The binder covered a largely helical surface of its target, a putative transcriptional regulator. Nonpolar side chains formed the middle of this surface, with polar residues and loops around the edges.

Target sequence: MGSYFVYDQIKKEELIRSLTDQLTVLRTKAEVSQEQLALVIGISRQTYSTIETKKKQMSWQIYMALILYFNSNEKTKKLLHTIVEVPDGIKD

Starting binder, a 93-residue minibinder: SSSLIALIALAISLLREARKKAKTSSPSELRSFAARAADRFVNALKRAKDDDDGDDEEDEADLAKAFFRVLSSITGIDLDDRQERFLSYFLSS

Here is the predicted structure of the unmutated complex.
């Protein structure tokens, strides 16, 4: 349990950091406010702001919601794919 | 791992369709679509769990929570009852 969780957690933290670095650009391309995006993913605007400004790390659940949201939006899909490697099975 | 990839692909596909239908469908049609999309995703998750002895279970649960949140937000349809029933089933196994 210890080593397994540490390894998975480190990988998840790397993915979270990559997405966080591009959050402002992605949200701007999606043409939504911080308040609107926070509502979509089920958190307060204040909490979202702390994530976007790198004061607090998002949870894996928030990461998954953002990935799904930005992938579902044609305006942000392409940029998201440069940040997060798309597995070969999804490309088909 | 390949089951999780397939589930992510399905979730993205359903959410893209939901976004299109939210722009063009009547409230009744959108509610019907949201219910069917939720059911289709839940059925895919159940199949993945049955085929996989829990290797991706935590990630699949997180994906499911994210899917329901985003689908409900895009459509404006309350899916809390469906989500609660599924997660209770999924996490209790």
């Amino acid at each position: 349990m210890g080593s397994y969780f540490v390894y998975d957690q480190i990988k998840k933290e790397e993915l979270i950091r990559s997405l966080t670095d591009q959050l402002t650009v992605l949200r701007t391309k999606a043409e939504v406010s911080q308040e609107q995006l926070a509502l979509v993913i089920g958190i307060s605007r204040q909490t979202y702001s702390t994530i976007e400004t790198k004061k607090k790390q998002m949870s894996w659940q928030i990461y998954m919601a953002l990935i799904l949201y930005f992938n579902s939006n044609e305006k942000t899909k392409k940029l998201l794919h440069t940040i997060v490697e798309v597995p070969d099975g999804i490309k088909d | 791992s390949s089951s999780l990839i397939a589930l992510i692909a399905l979730a993205i596909s359903l959410l893209r369709e939901a976004r299109k239908k939210a722009k063009t469908s009547s409230p009744s049609e959108l509610r019907s679509f949201a219910a069917r999309a939720a059911d289709r995703f839940v059925n895919a998750l159940k199949r993945a769990k049955d085929d996989d002895d829990g290797d991706d279970e935590e990630d699949e649960a997180d994906l499911a929570k994210a899917f329901f949140r985003v689908l409900s937000s895009i459509t404006g349809i309350d899916l809390d009852d469906r989500q609660e029933r599924f997660l209770s089933y999924f996490l209790s196994s």

All structures and binding outcomes described here were computed, and none was measured.

The binder made contact through helices 1 and 3. In helix 1, Ile5 and Ile8 lay against the target's C-terminal loop, Ile12 and Leu15 met target Asn71 and Leu68, and Arg16 and Arg19 reached the polar stretch around target Ser72. In helix 3, Leu63, Ala66 and Val70 covered target Met64, Ala65, Leu68 and Tyr69. Binder Asp59 formed a salt bridge with target Lys12, while binder Arg69 and Ser73 lay beside target Val40.

A script chose the mutations, all in the binder. Each variant was built from and compared with the reference, the best-ranked design at that point, initially the starting binder.

## Round 1

The pair p.Arg19His and p.Val70His ranked worse, and the variant could not be placed reliably on the target. Binder Arg19 had rested against target Ser72 and Asn73, and Val70 against target Ala65 and Tyr69. Histidine is shorter than arginine and more polar than valine, so either change could have spoiled the fit.

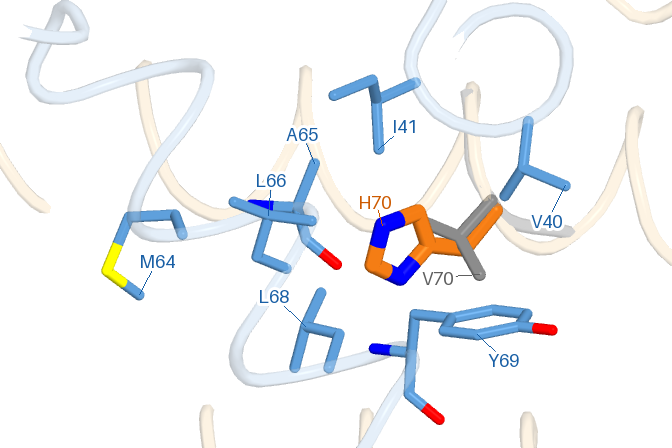
The p.Val70His side chain (old gray, new orange) is overlaid on the earlier pose near target Ala65, Leu68 and Tyr69 (blue). Each close-up shows one of several predicted models, with close polar atoms joined by dashes; the text follows the consensus of the predictions, so the two can differ.

## Round 2

With p.Ile5Gly, the design ranked far better and became the reference. Binder Ile5 had leaned on target Pro87 and Ile90, whereas glycine only grazed target Gly2 and Pro87. New contacts joined binder Ala9, Leu10 and Ala11 to target Gly89, Ile90 and Leu68, respectively. Although glycine usually destabilizes helices, removing the side chain apparently let helix 1 settle more favorably against the C-terminal loop.

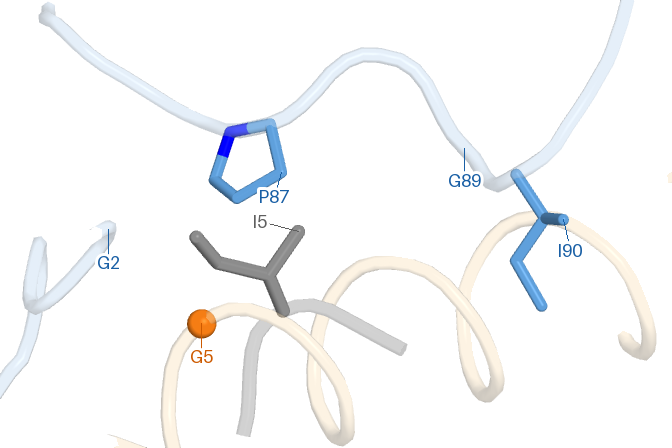
The p.Ile5Gly site is shown with target Gly2, Pro87, Gly89 and Ile90.

## Round 3

Combining p.Ser2Tyr, p.Leu63Val and p.Lys65Thr gave a variant that ranked worse. At the binder's N-terminus, Tyr2 lost serine's hydrogen bond to target Ser3 and found no lasting partner. In helix 3, Val63 kept target Met64 but no longer reached Leu68, and Thr65 only brushed target Gln61. Valine and threonine also suit helices less well, but no single cause could be separated.

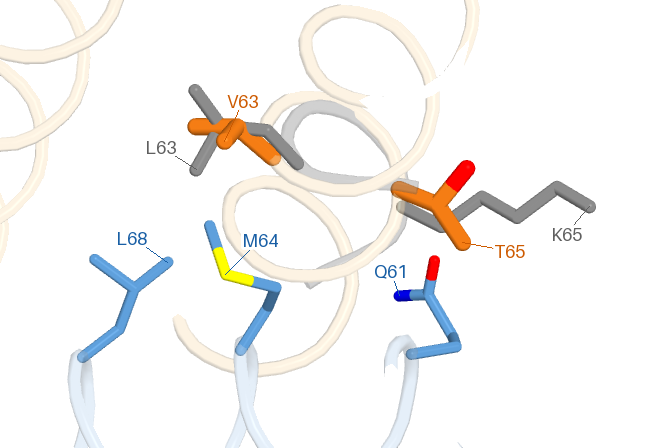
Mutations p.Leu63Val and p.Lys65Thr appear beside target Gln61, Met64 and Leu68.

## Round 4

On its own, p.Arg19Ala ranked worse. In the reference, binder Arg19 hydrogen-bonded to the side chain and backbone of target Ser72 and lay against Asn73; alanine scarcely reached Ser72. Binder Ile8, Leu10 and Ile12 also lost contacts. This edge of the site seemed to favor a long hydrogen-bond donor.

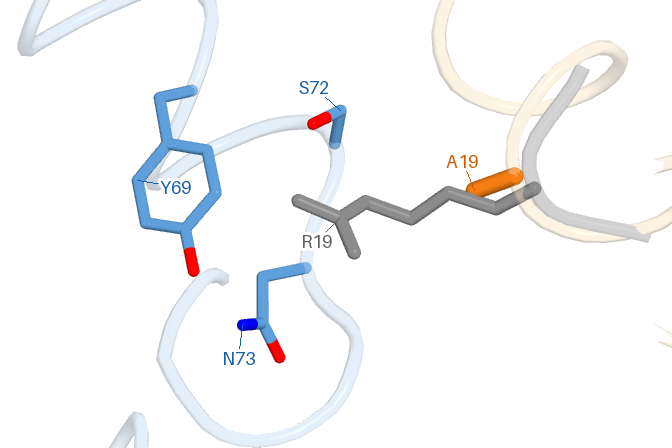
The p.Arg19Ala site is drawn with target Tyr69, Ser72 and Asn73.

## Round 5

The mutation p.Lys65Leu ranked about the same, and the reference stood. Leucine lay against target Gln61 much as lysine had, suggesting that this contact did not depend on a positive charge.

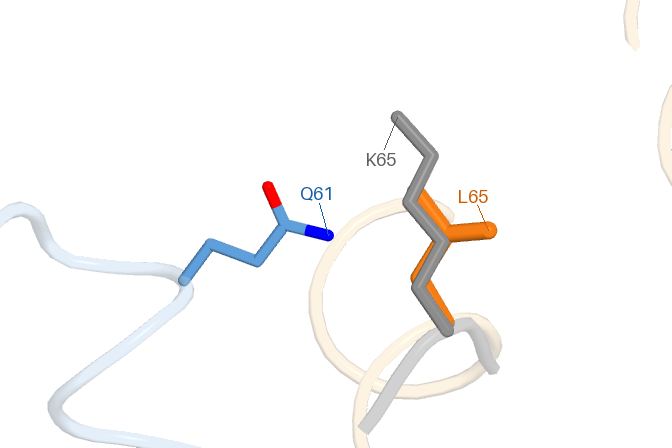
Mutation p.Lys65Leu is shown next to target Gln61.

## Round 6

Together, p.Ser1Ala, p.Leu4His and p.Leu63Val ranked far worse. Binder residue 1 stayed marginal, and His4 retained leucine's contacts with target Phe5 and Val6. Binder Val63 again lost target Leu68, although Ile8 gained target Met64. A polar ring against nonpolar partners and a shortened central side chain were plausible costs, but these modest changes did not explain so large a drop.

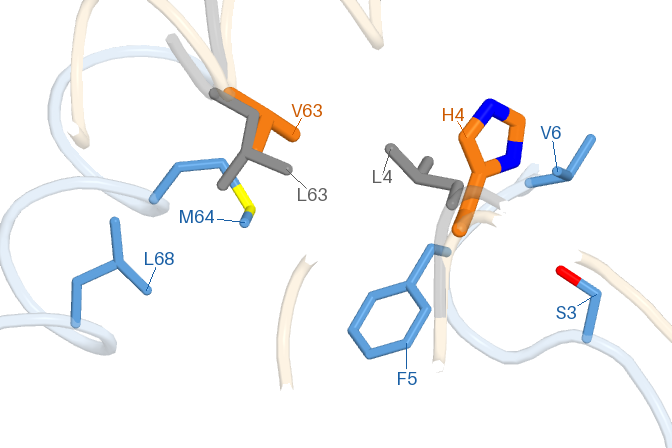
Mutations p.Leu4His and p.Leu63Val are drawn with target Phe5, Val6, Met64 and Leu68.

## Round 7

The variant carrying p.Ile8Phe and p.Phe67Leu also ranked far worse. Binder Phe8 kept target Phe5 and exchanged Pro87 for Ile67, Leu68 and Ile90, but binder Leu10, Ile12 and Ser13 lost contacts with the C-terminal loop. The ring may have displaced that loop. Binder residue 67 hardly met target Leu68 in either form, although shrinking it could have disturbed the binder's own core.

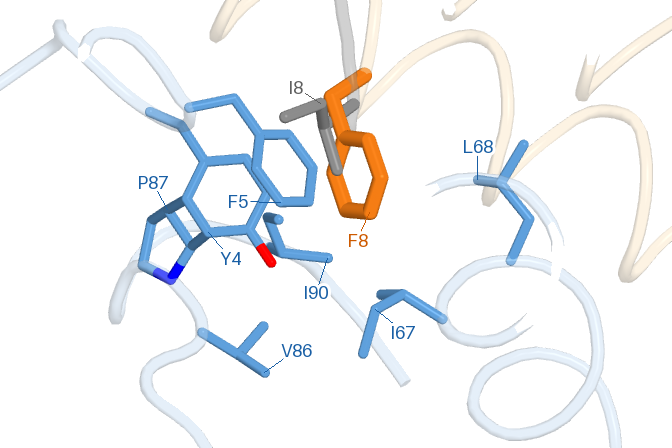
Mutation p.Ile8Phe is shown among target Phe5, Ile67, Leu68, Pro87 and Ile90.

## Round 8

Introduced alone, p.Ile12Met ranked worse. Binder Ile12 had touched target Asn71 and Gly89; the longer methionine kept Asn71 and reached Ile67, Leu68 and Val86. Meanwhile, binder Ala9 lost target Gly89, and Leu10 and Ser13 lost target Ile90, including a backbone hydrogen bond. In this background, the added nonpolar contact apparently did not repay the loosened loop.

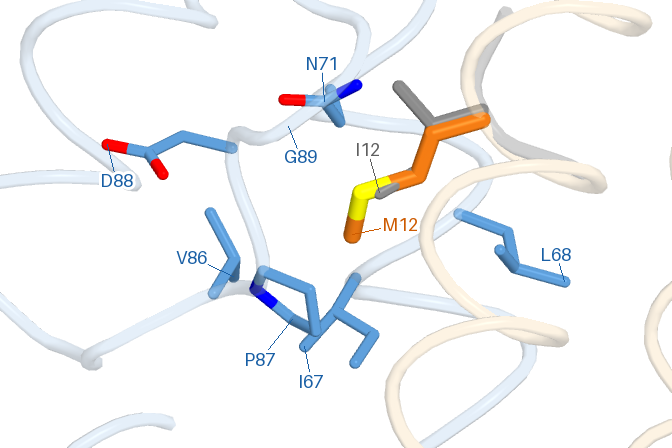
Mutation p.Ile12Met appears with target Ile67, Leu68, Asn71, Val86 and Gly89.

## Round 9

A variant with p.Ile12Met, p.Leu63Pro and p.Phe67Tyr ranked far worse, and its position on the target was uncertain. Proline lacks a backbone hydrogen-bond donor and may have distorted helix 3 where binder Leu63 had covered target Met64 and Leu68. Methionine alone had still allowed a defined complex, but the hydroxyl added at binder position 67 could also have contributed.

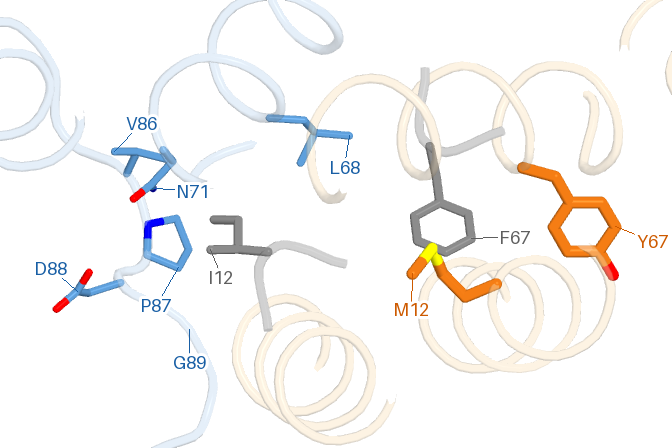
Mutations p.Ile12Met and p.Phe67Tyr are overlaid on the earlier pose near target Leu68, Asn71 and Val86.

## Round 10

Pairing p.Asp62Glu with p.Ala66Leu ranked far worse and yielded no dependable binding geometry. Binder Asp62 had lain beside target Gln61, and Ala66 directly against target Met64 and Ala65. Glutamate preserved the charge, so crowding by leucine where an alanine had fitted seemed the likelier cause, though it was not tested separately.

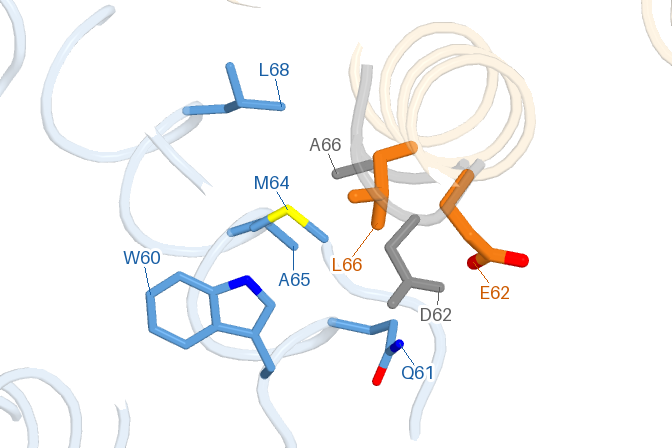
Mutations p.Ala66Leu and p.Asp62Glu are shown with target Trp60, Gln61, Met64 and Ala65.

## Round 11

The charge reversal p.Arg16Glu ranked far worse. Binder Arg16, despite sitting near the like charge of target Lys77, had formed a salt bridge with target Asp88 and hydrogen bonds to the Asn71 and Asp88 backbones. Glutamate gave these up, keeping a hydrogen bond to the Asn71 side chain and pairing with Lys77. Binder Lys23 gained a salt bridge with target Glu74, but binder Leu4, Leu63 and Val70 lost nonpolar contacts. Here, arginine's network was apparently worth more than the new charge pairs.

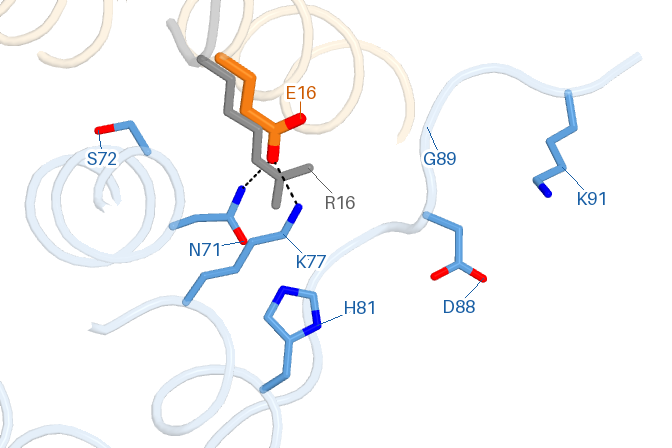
Mutation p.Arg16Glu is drawn with target Asn71, Ser72, Lys77 and Asp88.

## Round 12

The set p.Ile12Tyr, p.Leu63Lys and p.Ile74Ala ranked far worse, with no trustworthy model of the complex. It put a bulky ring beside target Asn71 and Gly89, placed a charge against target Met64 and Leu68, and trimmed a helix 3 residue that had only skimmed target Ser72. Any of these could have been responsible.

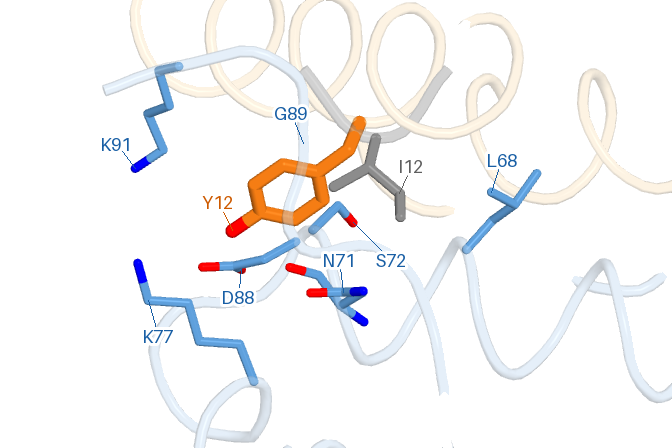
Mutation p.Ile12Tyr is overlaid on the earlier pose near target Leu68, Asn71 and Gly89.

## Round 13

With p.Ser2Asp and p.Lys65Thr, the design ranked about the same, leaving the reference in place. Binder Asp2 lost the hydrogen bond to target Ser3 and only skirted the target's N-terminus, while Thr65 maintained contact with target Gln61. This suggested that the hydrogen bond was dispensable and that the setback in round 3 owed more to Tyr2 or Val63 than to Thr65.

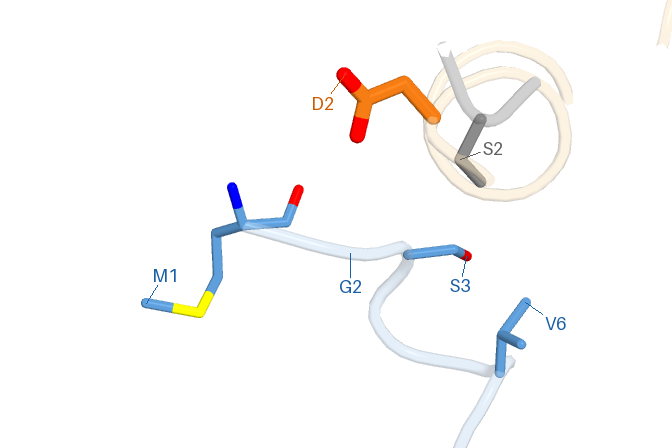
Mutation p.Ser2Asp appears beside target Met1, Gly2, Ser3 and Val6.

## Round 14

The double mutant p.Ala9Leu and p.Arg19Leu ranked far worse. Binder Leu9 met target Ile90 instead of Gly89, and Leu19 touched target Ser72 without arginine's hydrogen bonds. Binder Ile8, Leu10 and Ala11 lost target Pro87, Ile90 and Leu68, respectively, and new contacts with target Tyr4, Phe5 and Leu39 did not compensate. The result agreed with round 4, although bulk at position 9 may also have shifted helix 1.

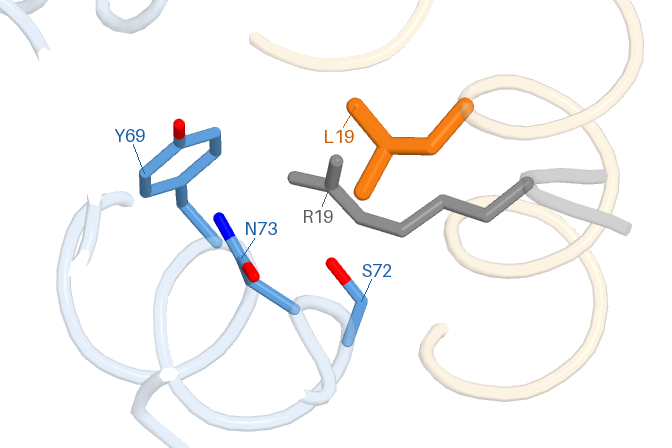
Mutation p.Arg19Leu is shown with target Tyr69, Ser72 and Asn73.

## Round 15

Changing helix 3 with p.Asp59Asn, p.Asp62Thr and p.Arg69Asp produced a design that ranked far worse and could not be positioned with confidence. Neutral Asn59 could not keep the salt bridge to target Lys12, and Thr62 altered the contact with target Gln61. Binder Asp69 offered a short acid to target Val40, Ile41 and Gly42, where backbone carbonyls might repel it. The individual costs remained unknown.

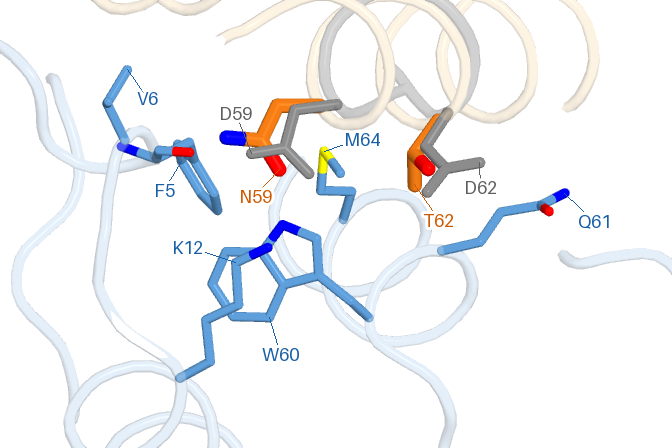
Mutations p.Asp59Asn and p.Asp62Thr are overlaid on the earlier pose near target Lys12, Trp60 and Gln61.

## Round 16

The combination of p.Leu4His, p.Leu10Ile and p.Leu63Met ranked worse. Binder Ile10 preserved the contact with target Ile90, but His4 left target Phe5 and Val6, and Met63 lost target Leu68 and only grazed Met64. Weaker nonpolar contact at two sites was a plausible explanation.

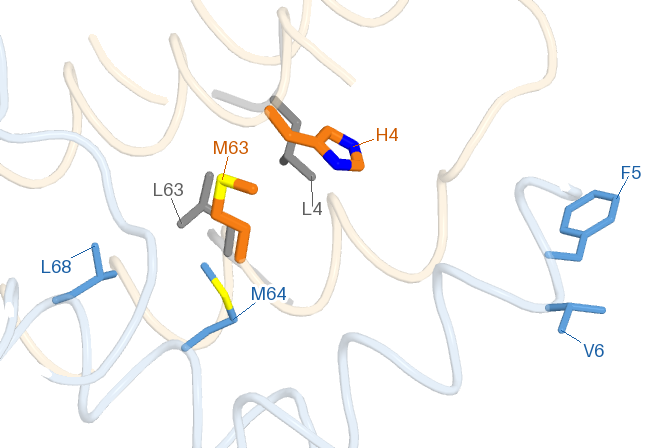
Mutations p.Leu4His and p.Leu63Met are drawn with target Phe5, Val6, Met64 and Leu68.

## Round 17

A design bearing p.Ile12Met, p.Glu60Leu and p.Arg69Gln ranked better and replaced the reference. Binder Gln69 stayed against target Ile41 and Gly42 and added hydrogen bonds to the backbones of target Leu39 and Val40, a good use of its neutral amide. Binder Met12 met target Ile67, Asn71 and Val86, while Leu4, Ala9 and Ser13 lost contacts. Binder residue 60 had no persistent target partner before or after. Since methionine alone had ranked worse, glutamine was the most plausible source of the gain, though an indirect effect of Leu60 could not be excluded.

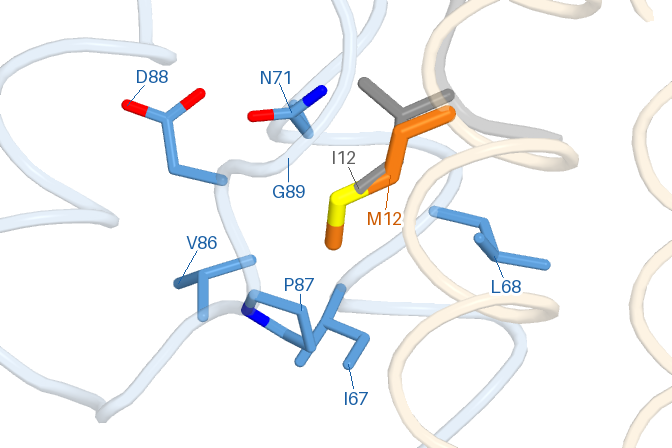
Mutation p.Ile12Met is shown among target Ile67, Leu68, Asn71 and Val86.

## Round 18

Adding p.Arg16Glu and p.Ile74Leu ranked better, and this variant became the reference. In the preceding design, binder Arg16 no longer bonded to target Asn71 or Asp88 and merely lay against Ser72, still close to Lys77. Glutamate therefore had less to lose than in round 11, and it supplied a hydrogen bond to Asn71 and a salt bridge with Lys77. Binder Leu74 rested on target Tyr69, whereas isoleucine had only skimmed Ser72. Either mutation, or both, could have produced the gain.

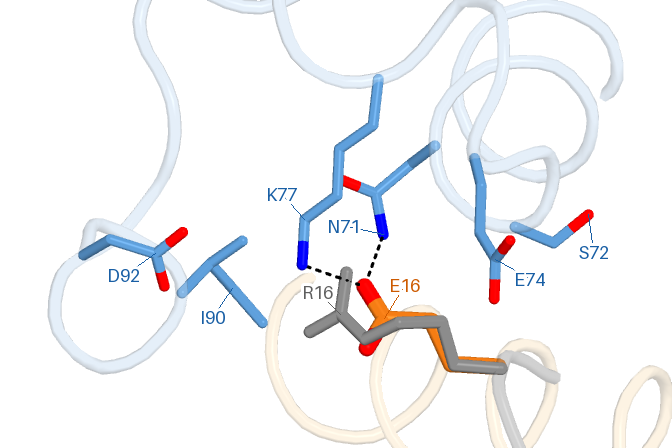
Mutation p.Arg16Glu appears with target Asn71, Ser72, Glu74 and Lys77.

## The final design and the target's preferences

The best design overall carried p.Ile5Gly, p.Ile12Met, p.Arg16Glu, p.Glu60Leu, p.Arg69Gln and p.Ile74Leu. It ranked far better than the starting binder, and its interface was predicted with confidence.

Final sequence: SSSLGALIALAMSLLEEARKKAKTSSPSELRSFAARAADRFVNALKRAKDDDDGDDEEDLADLAKAFFQVLSSLTGIDLDDRQERFLSYFLSS

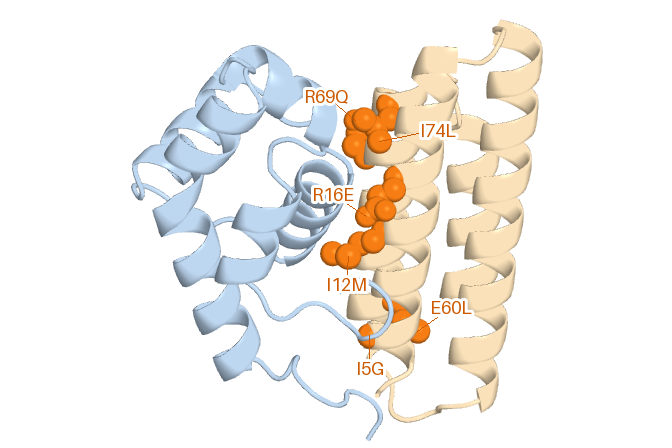
The final complex is shown with the target in pale blue, the binder in pale orange and side chains differing from the start as orange spheres.

At the center of the site, the predictions favored nonpolar binder residues of modest size: Ala11 and Leu15 against target Leu68, Leu63 and Ala66 against Met64, and Val70 and Leu74 against Tyr69. Every variant that replaced Leu63 ranked worse or far worse, though always alongside other mutations. Near the target's C-terminal loop, they favored leaving room, with glycine at binder position 5 giving the clearest gain and Ile8 and Ala9 retained. Binder position 65 tolerated several side chains.

Around the rim, the predictions favored matched polar groups: binder Arg19 beside target Ser72 and Asn73, Asp59 opposite Lys12, and Gln69 and Ser73 bonding to the backbone around Val40. Binder Glu16, facing target Lys77, and Met12, facing Ile67, depended on context, since each ranked worse alone but belonged to a later improvement.

The predictions argued against shortening binder Arg19. Less certainly, because the evidence came from combined mutations, they disfavored added bulk at binder positions 8, 9 and 66, tyrosine at 12, histidine at 4 or 70, and a charge or proline at 63.